Matching a minibinder to an acidic, aromatic surface

A surface that mixes carboxylates with exposed aromatic rings poses two chemical problems at once: a binder must fit against the rings while compensating any charged groups that it deprives of water. The halobacterial output domain-containing protein from Caudoviricetes presents such a site, approached here with a helical minibinder of 93 residues. All structures described are computed, and every gain, loss or absence of effect is likewise an estimate rather than a measurement.

Target sequence: MTTAVETEPFLIREGSSTYTVEELDMRFLEDVAELSNLVTDAELRDRATDLINSANRAYDDPDLDQEDLLETLEWHVHQAEYLLVDMGFWVEWNDGYVIYREN

Starting binder sequence: LFRELYKVLTPEQKSNKAVRQGIIDVEKANKAEFFRIFGQFGEIRARKGEMTPEERRAKKQEVREELAVFMERVKAQIREAAPEIEAELAAAQ

The predicted pose of the binder on its target:
Amino acid sequence: MTTAVETEPFLIREGSSTYTVEELDMRFLEDVAELSNLVTDAELRDRATDLINSANRAYDDPDLDQEDLLETLEWHVHQAEYLLVDMGFWVEWNDGYVIYREN
Amino acid sequence: LFRELYKVLTPEQKSNKAVRQGIIDVEKANKAEFFRIFGQFGEIRARKGEMTPEERRAKKQEVREELAVFMERVKAQIREAAPEIEAELAAAQ
């Protein structure tokens, strides 16, 4: 009777077989921004939007070398991890990731 | 920061609400210090034209070493908050 509590994955992303490290980081940030549309707290939505916009600027910056890009994307991913928890979700990392919604 | 910790947990441990909450609490308590250390990469990037590549590499290595020490402290805090994962954390290193 608690199968509805057995949280089905909200989304699943494959890892290194499909994406480079920077592509996976960007996918995670995009997913968090999309999930923020389910949240009523406008401050959380604004934070998610700011985060993906900032990440996109770095990703598209022709003057940013790959090492610096990876460092800043990692910073953004860690910010998004905290934000995701604040939004009522959590992430399970493996080669890629799975995002679940808290009840 | 915490991606490696989740990789060592069993699915049962990850779904354990008390374990998950304990990890989250430690992560929140260490958030400011984590980003203070990690933010140093941004400072190095901002001064890219002021340093040689070798100076940049050395400063980044200092940040990586400080981060490694920090991570060991966080692992110790998680072990205390969620003792059932202690053996898994030790084995992962």

Target residues are identified as such throughout, and all others belong to the binder. At the outset, binder helix 3 lies along the target helix bearing W75, H78 and Y82, helix 4 faces target E67, D68 and E71, and the binder's N-terminal region meets the target strand from W90 to W93. Each mutant is made from, and compared with, the incumbent, meaning the best design so far.

The first mutant carries I23V in helix 3, and its predicted affinity is higher. Neither side chain holds a steady contact with the target, but L1 now packs against target H78 and F2 against target E81. Removing a methyl group may let the binder settle differently, although the link is indirect. This mutant becomes the incumbent.

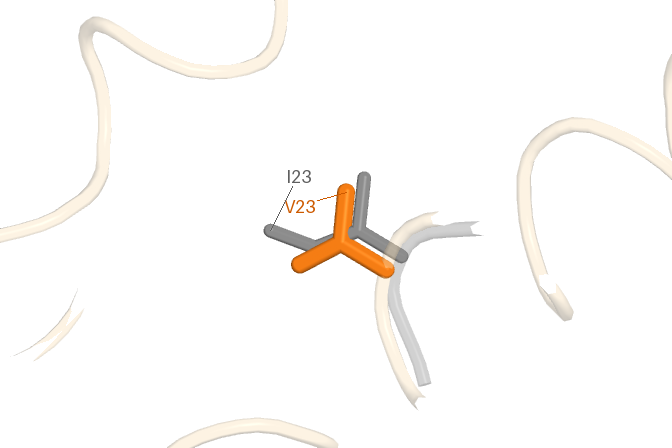
Close-up of I23V, with the old side chain gray and the new one orange; target residues, otherwise blue, are too distant to appear. The close-ups each come from a single predicted structure, whose polar contacts are dashed; only those that persist from model to model count as bonds in the text.

Combining E12N in helix 2, N16H in the following loop and F34I in helix 3 makes predicted affinity much lower. Positions 12 and 16 remain out of contact. I34 keeps target H78 and adds target W75, but F35 loses target H78 and K31 leaves target Y82. The branched side chain may disturb neighbouring packing, though its effect is not isolated.

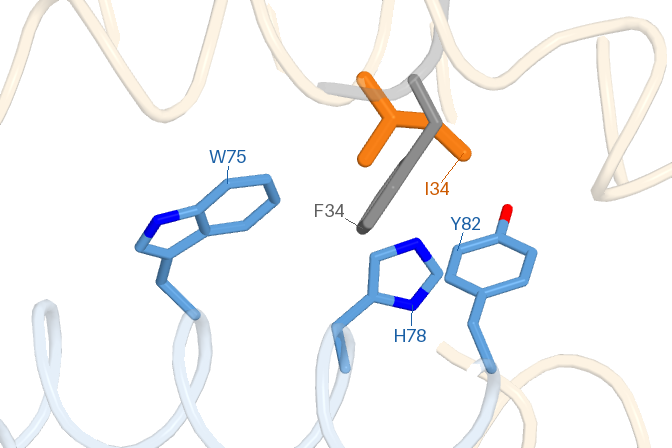
F34I beside target W75, H78 and Y82.

With R64H, in helix 4, predicted affinity is essentially unchanged, and the incumbent stays. Arginine forms salt bridges with target E67 and E71, whereas histidine makes no lasting contact. These bridges seem dispensable, perhaps because K60 already engages both carboxylates.

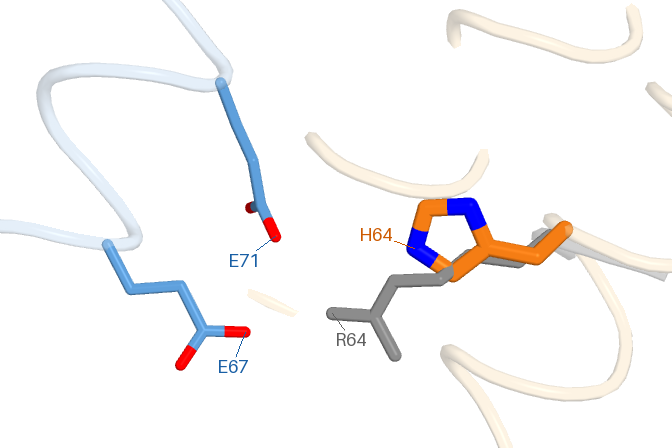
R64H with target E67 and E71.

Predicted affinity is lower for the helix 3 mutant F35I, F38H and K48L. F35 lies against target W75, H78, Q79 and Y82, of which isoleucine only grazes Q79. H38 retains target E74 and W75 and hydrogen-bonds to the former, but loses target H78. L48 gives up marginal contacts with target aspartates. Lost aromatic packing is a plausible cause, although the three mutations cannot be separated.

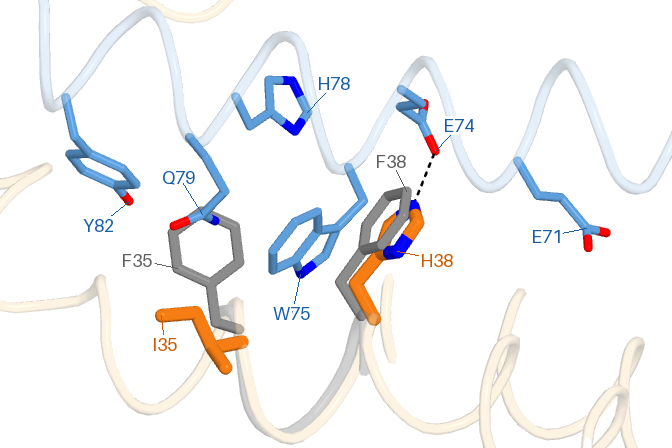
F38H and F35I among target E71, E74, W75, H78, Q79 and Y82.

The loop mutation N16S, together with K28S in helix 3 and K60Q in helix 4, gives far lower predicted affinity. The mutant cannot be placed reliably on the target, so its contacts are unknown. In the incumbent, N16 has no steady partner and K28 only brushes the target, while K60 bridges target E67, D68 and E71. Neutralising K60 is therefore the likeliest cause, but remains an inference.

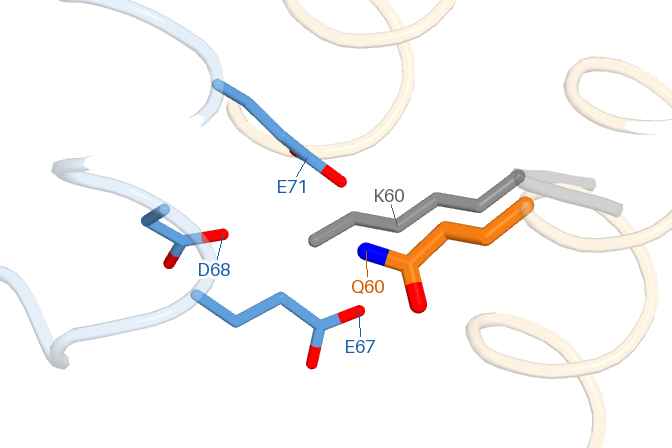
K60Q shown with target E67, D68 and E71.

A mutant bearing E12W in helix 2 with I24L and F35L in helix 3 has lower predicted affinity. W12 finds no partner, L24 loosens the contact with target V85, and L35 keeps only target W75 from the phenylalanine's surroundings. The N-terminal contacts also shift, bringing E4 near the like-charged target E74. The result suggests that shape matters here as well as hydrophobicity, without singling out one mutation.

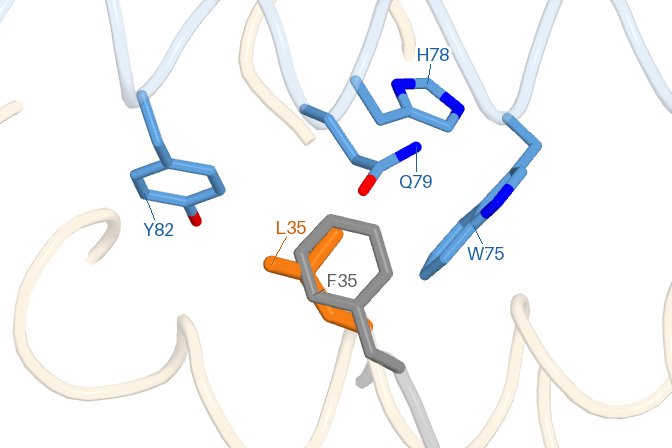
F35L against target W75, H78, Q79 and Y82.

When helix 4 receives R64E alone, predicted affinity is much lower. The bridges to target E67 and E71 disappear, as does the packing of F38 on target H78 and of K60 on target E71. Since histidine gives up the same bridges at no evident cost, the penalty probably comes from placing a negative charge beside the target's carboxylates.

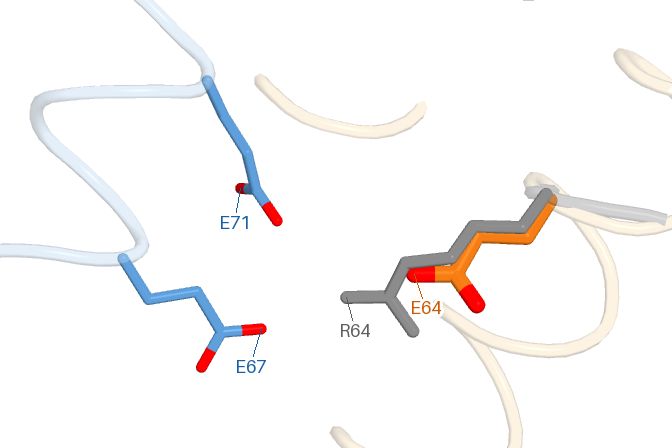
R64E with target E67 and E71.

In helix 1, Y6R yields higher predicted affinity. Tyrosine scarcely reaches target V91, whereas arginine hydrogen-bonds to its backbone and lies against target W90. V23 and I24 also come to rest on that tryptophan, and R3 bonds to the backbone of target N94. Arginine plausibly suits this strand because it combines reach, hydrogen-bond donors and a cation compatible with an indole ring. Y6R joins I23V in the incumbent.

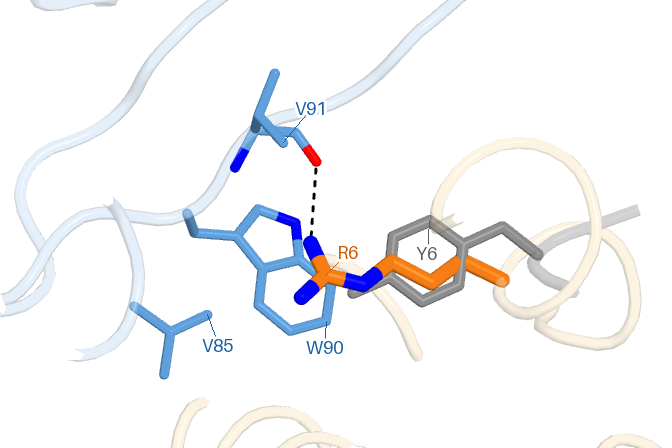
Y6R near target V85, W90 and V91.

The helix 4 mutation K60R leaves predicted affinity about level and is not adopted. Arginine reproduces the lysine's salt bridges to target E67, D68 and E71, while R64 loses its bridge to target E67. Either cation appears able to serve this acidic cluster.

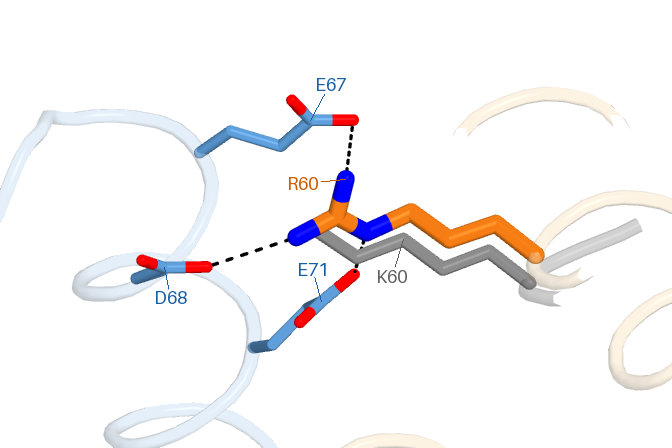
K60R facing target E67, D68 and E71.

Near the start of helix 3, R20Q results in lower predicted affinity. Glutamine still rests on target W90 but loses the arginine's packing and salt bridge with target E102. Elsewhere, V23 parts from target W90 and R45 from target T72. Touching the ring is apparently insufficient without the accompanying ion pair.

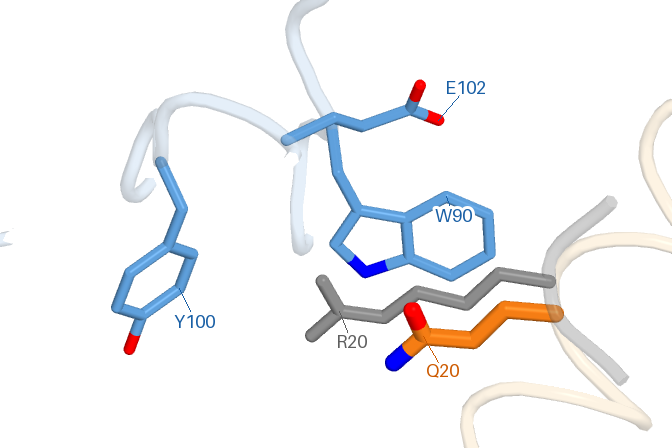
R20Q with target W90, Y100 and E102.

For R6Q in helix 1, predicted affinity is lower. Glutamine preserves the contacts with target W90 and V91 and even adds a hydrogen bond to the backbone of target W93, so the local contacts do not explain the decline. As arginine outperforms both tyrosine and glutamine, its positive charge may help on this acidic target.

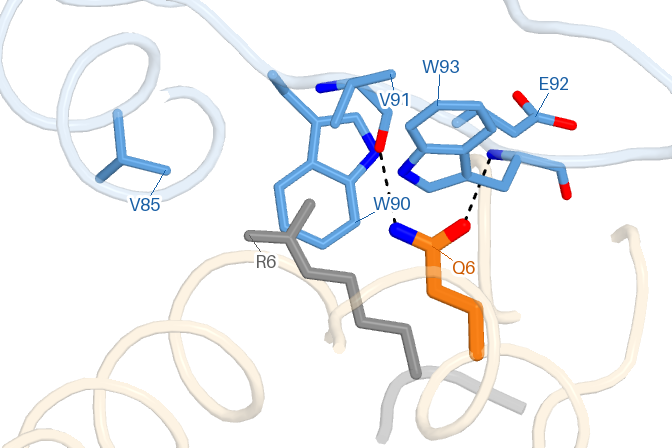
R6Q alongside target V85, W90, V91, E92 and W93.

Together, Q13W in helix 2, V19I in helix 3 and P83A in helix 4 give higher predicted affinity. None of these positions contacts the target steadily, before or after. An effect on the binder's own fold is conceivable, since alanine generally suits a helix better than proline and larger hydrophobic groups can improve internal packing, but no single mutation can be credited. All three enter the incumbent.

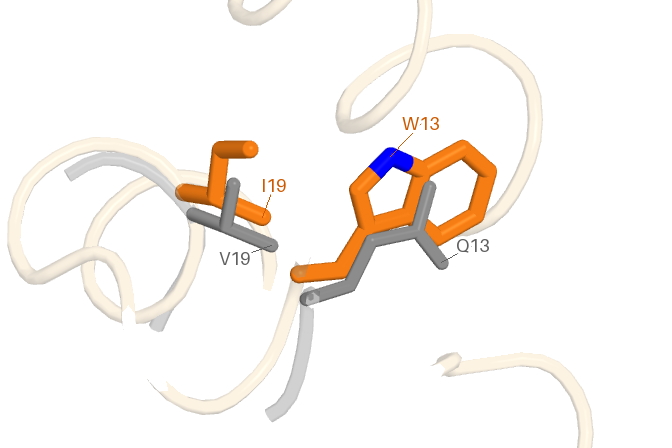
Q13W and V19I, with no target residue near enough to be drawn.

Predicted affinity hardly moves with R45N in helix 3, and the incumbent is retained. Arginine packs against target D68, bridges target E71 and hydrogen-bonds to target T72, while asparagine offers only a hydrogen bond to target E71. The richer network evidently adds little, possibly because other cations surround the same acids.

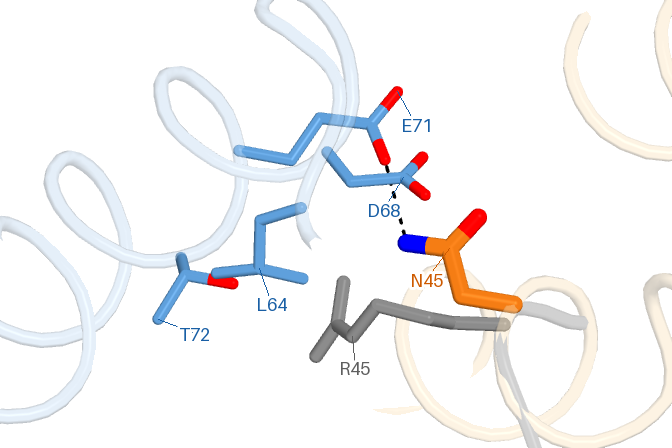
R45N among target L64, D68, E71 and T72.

K14R, in helix 2, has a similar predicted affinity to the incumbent and is not kept. Lysine only skims target V5 and E92, whereas arginine forms a salt bridge with the latter. Such a bridge may gain little more than it costs in desolvation and side-chain freedom.

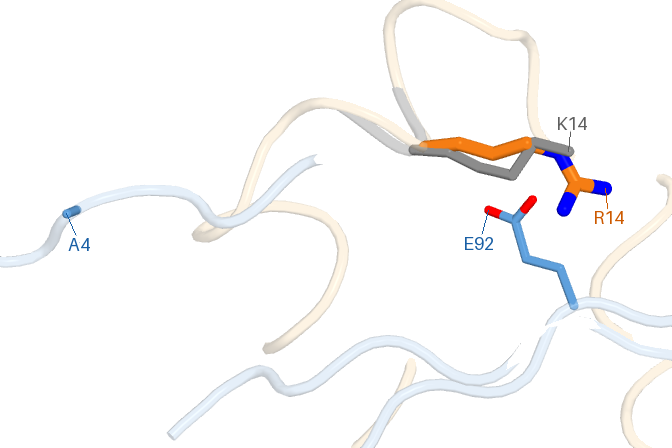
K14R near target A4 and E92.

Its helix 2 neighbour, S15Q, makes no appreciable difference to predicted affinity, so serine remains. The longer glutamine extends glancing contacts with target A4 and V5 to target T2 and T3, but none becomes firm, which probably accounts for the neutral result.

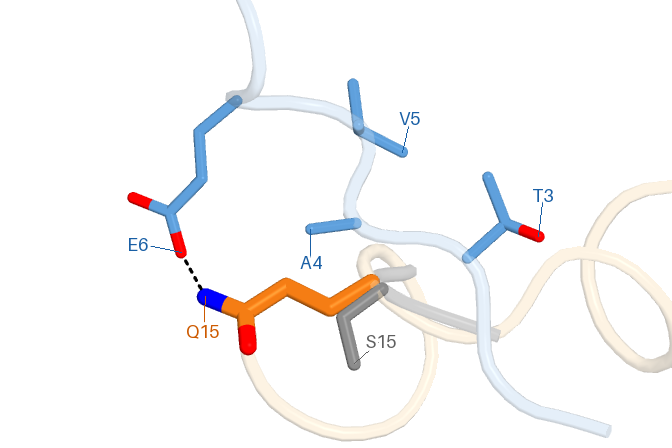
S15Q beside target T3, A4, V5 and E6.

Reversing a charge in helix 3 with R20E leads to lower predicted affinity. The incumbent's arginine lies against target V5, W90 and E102 and pairs with that glutamate. E20 keeps only the packing on target W90 and sets a like charge near target E102. As with glutamine, loss of the ion pair is a reasonable explanation.

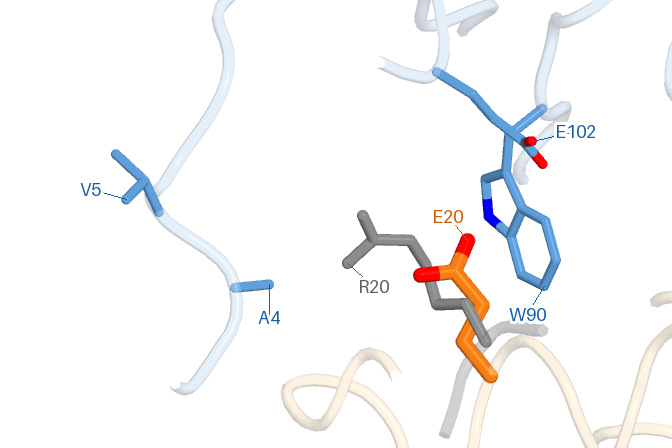
R20E with target A4, V5, W90 and E102.

With L1Y at the N-terminus and N30T and F35Y in helix 3, predicted affinity is lower. Y1 preserves the leucine's contacts with target H78, E81 and Y82, and T30 loses only a faint contact with target Y82. Y35 holds target W75 and Y82 but releases target H78 and Q79. The added hydroxyl may fit poorly, although the accompanying mutations could contribute.

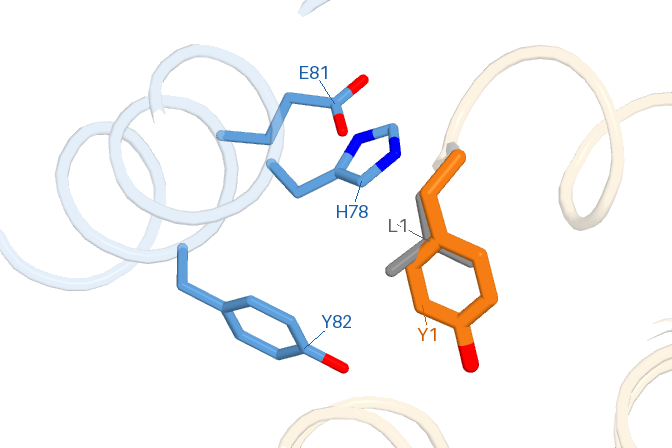
L1Y next to target H78, E81 and Y82.

The loop mutation L9Y, combined with R20V and K31I in helix 3, produces far lower predicted affinity. Y9 stays on target W90, and I31 stays on target Y82 while removing a positive charge near target R47. V20 touches target A4 and W90 but cannot bridge to target E102, and V23 loses target W90. The missing bridge fits the other results at position 20, though it may not explain the whole decline.

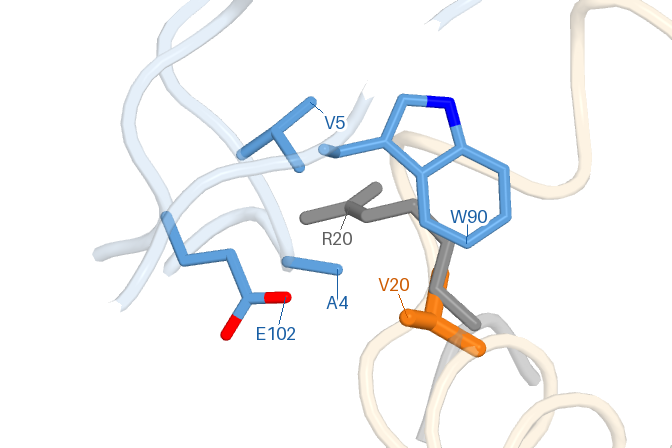
R20V with target A4, V5, W90 and E102.

The best design overall thus carries Y6R, Q13W, V19I, I23V and P83A. Its predicted affinity is far higher than that of the starting binder, and its interface is modelled with confidence.

Final binder sequence: LFRELRKVLTPEWKSNKAIRQGVIDVEKANKAEFFRIFGQFGEIRARKGEMTPEERRAKKQEVREELAVFMERVKAQIREAAAEIEAELAAAQ

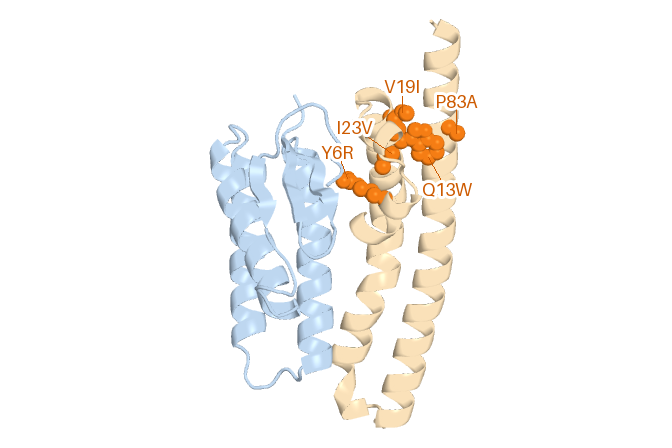
The final complex, with the target pale blue, the binder pale orange and the side chains that differ from the start as orange spheres.

The predictions favor a binder with an aromatic centre and positive charge on either side. In the centre, F34, F35 and F38 together cover target W75, H78 and Y82, supported by L1, F2 and I24. Phenylalanine is the best-supported choice at all three positions, although its replacements appear only alongside other mutations. At one flank, target W90 is best served by arginines at positions 6 and 20, which also reach the target's V91 backbone and E102 respectively, with valine at position 23. At the other, target E67, D68 and E71 accept lysine or arginine at position 60 about equally well.

The same predictions argue against acidic residues at positions 20 and 64, neutral replacements for R6, R20 and probably K60, and reshaping the central phenylalanines. Salt bridges from positions 14, 45 and 64 appear optional, so an extra contact need not raise predicted affinity, while changes away from the interface sometimes do.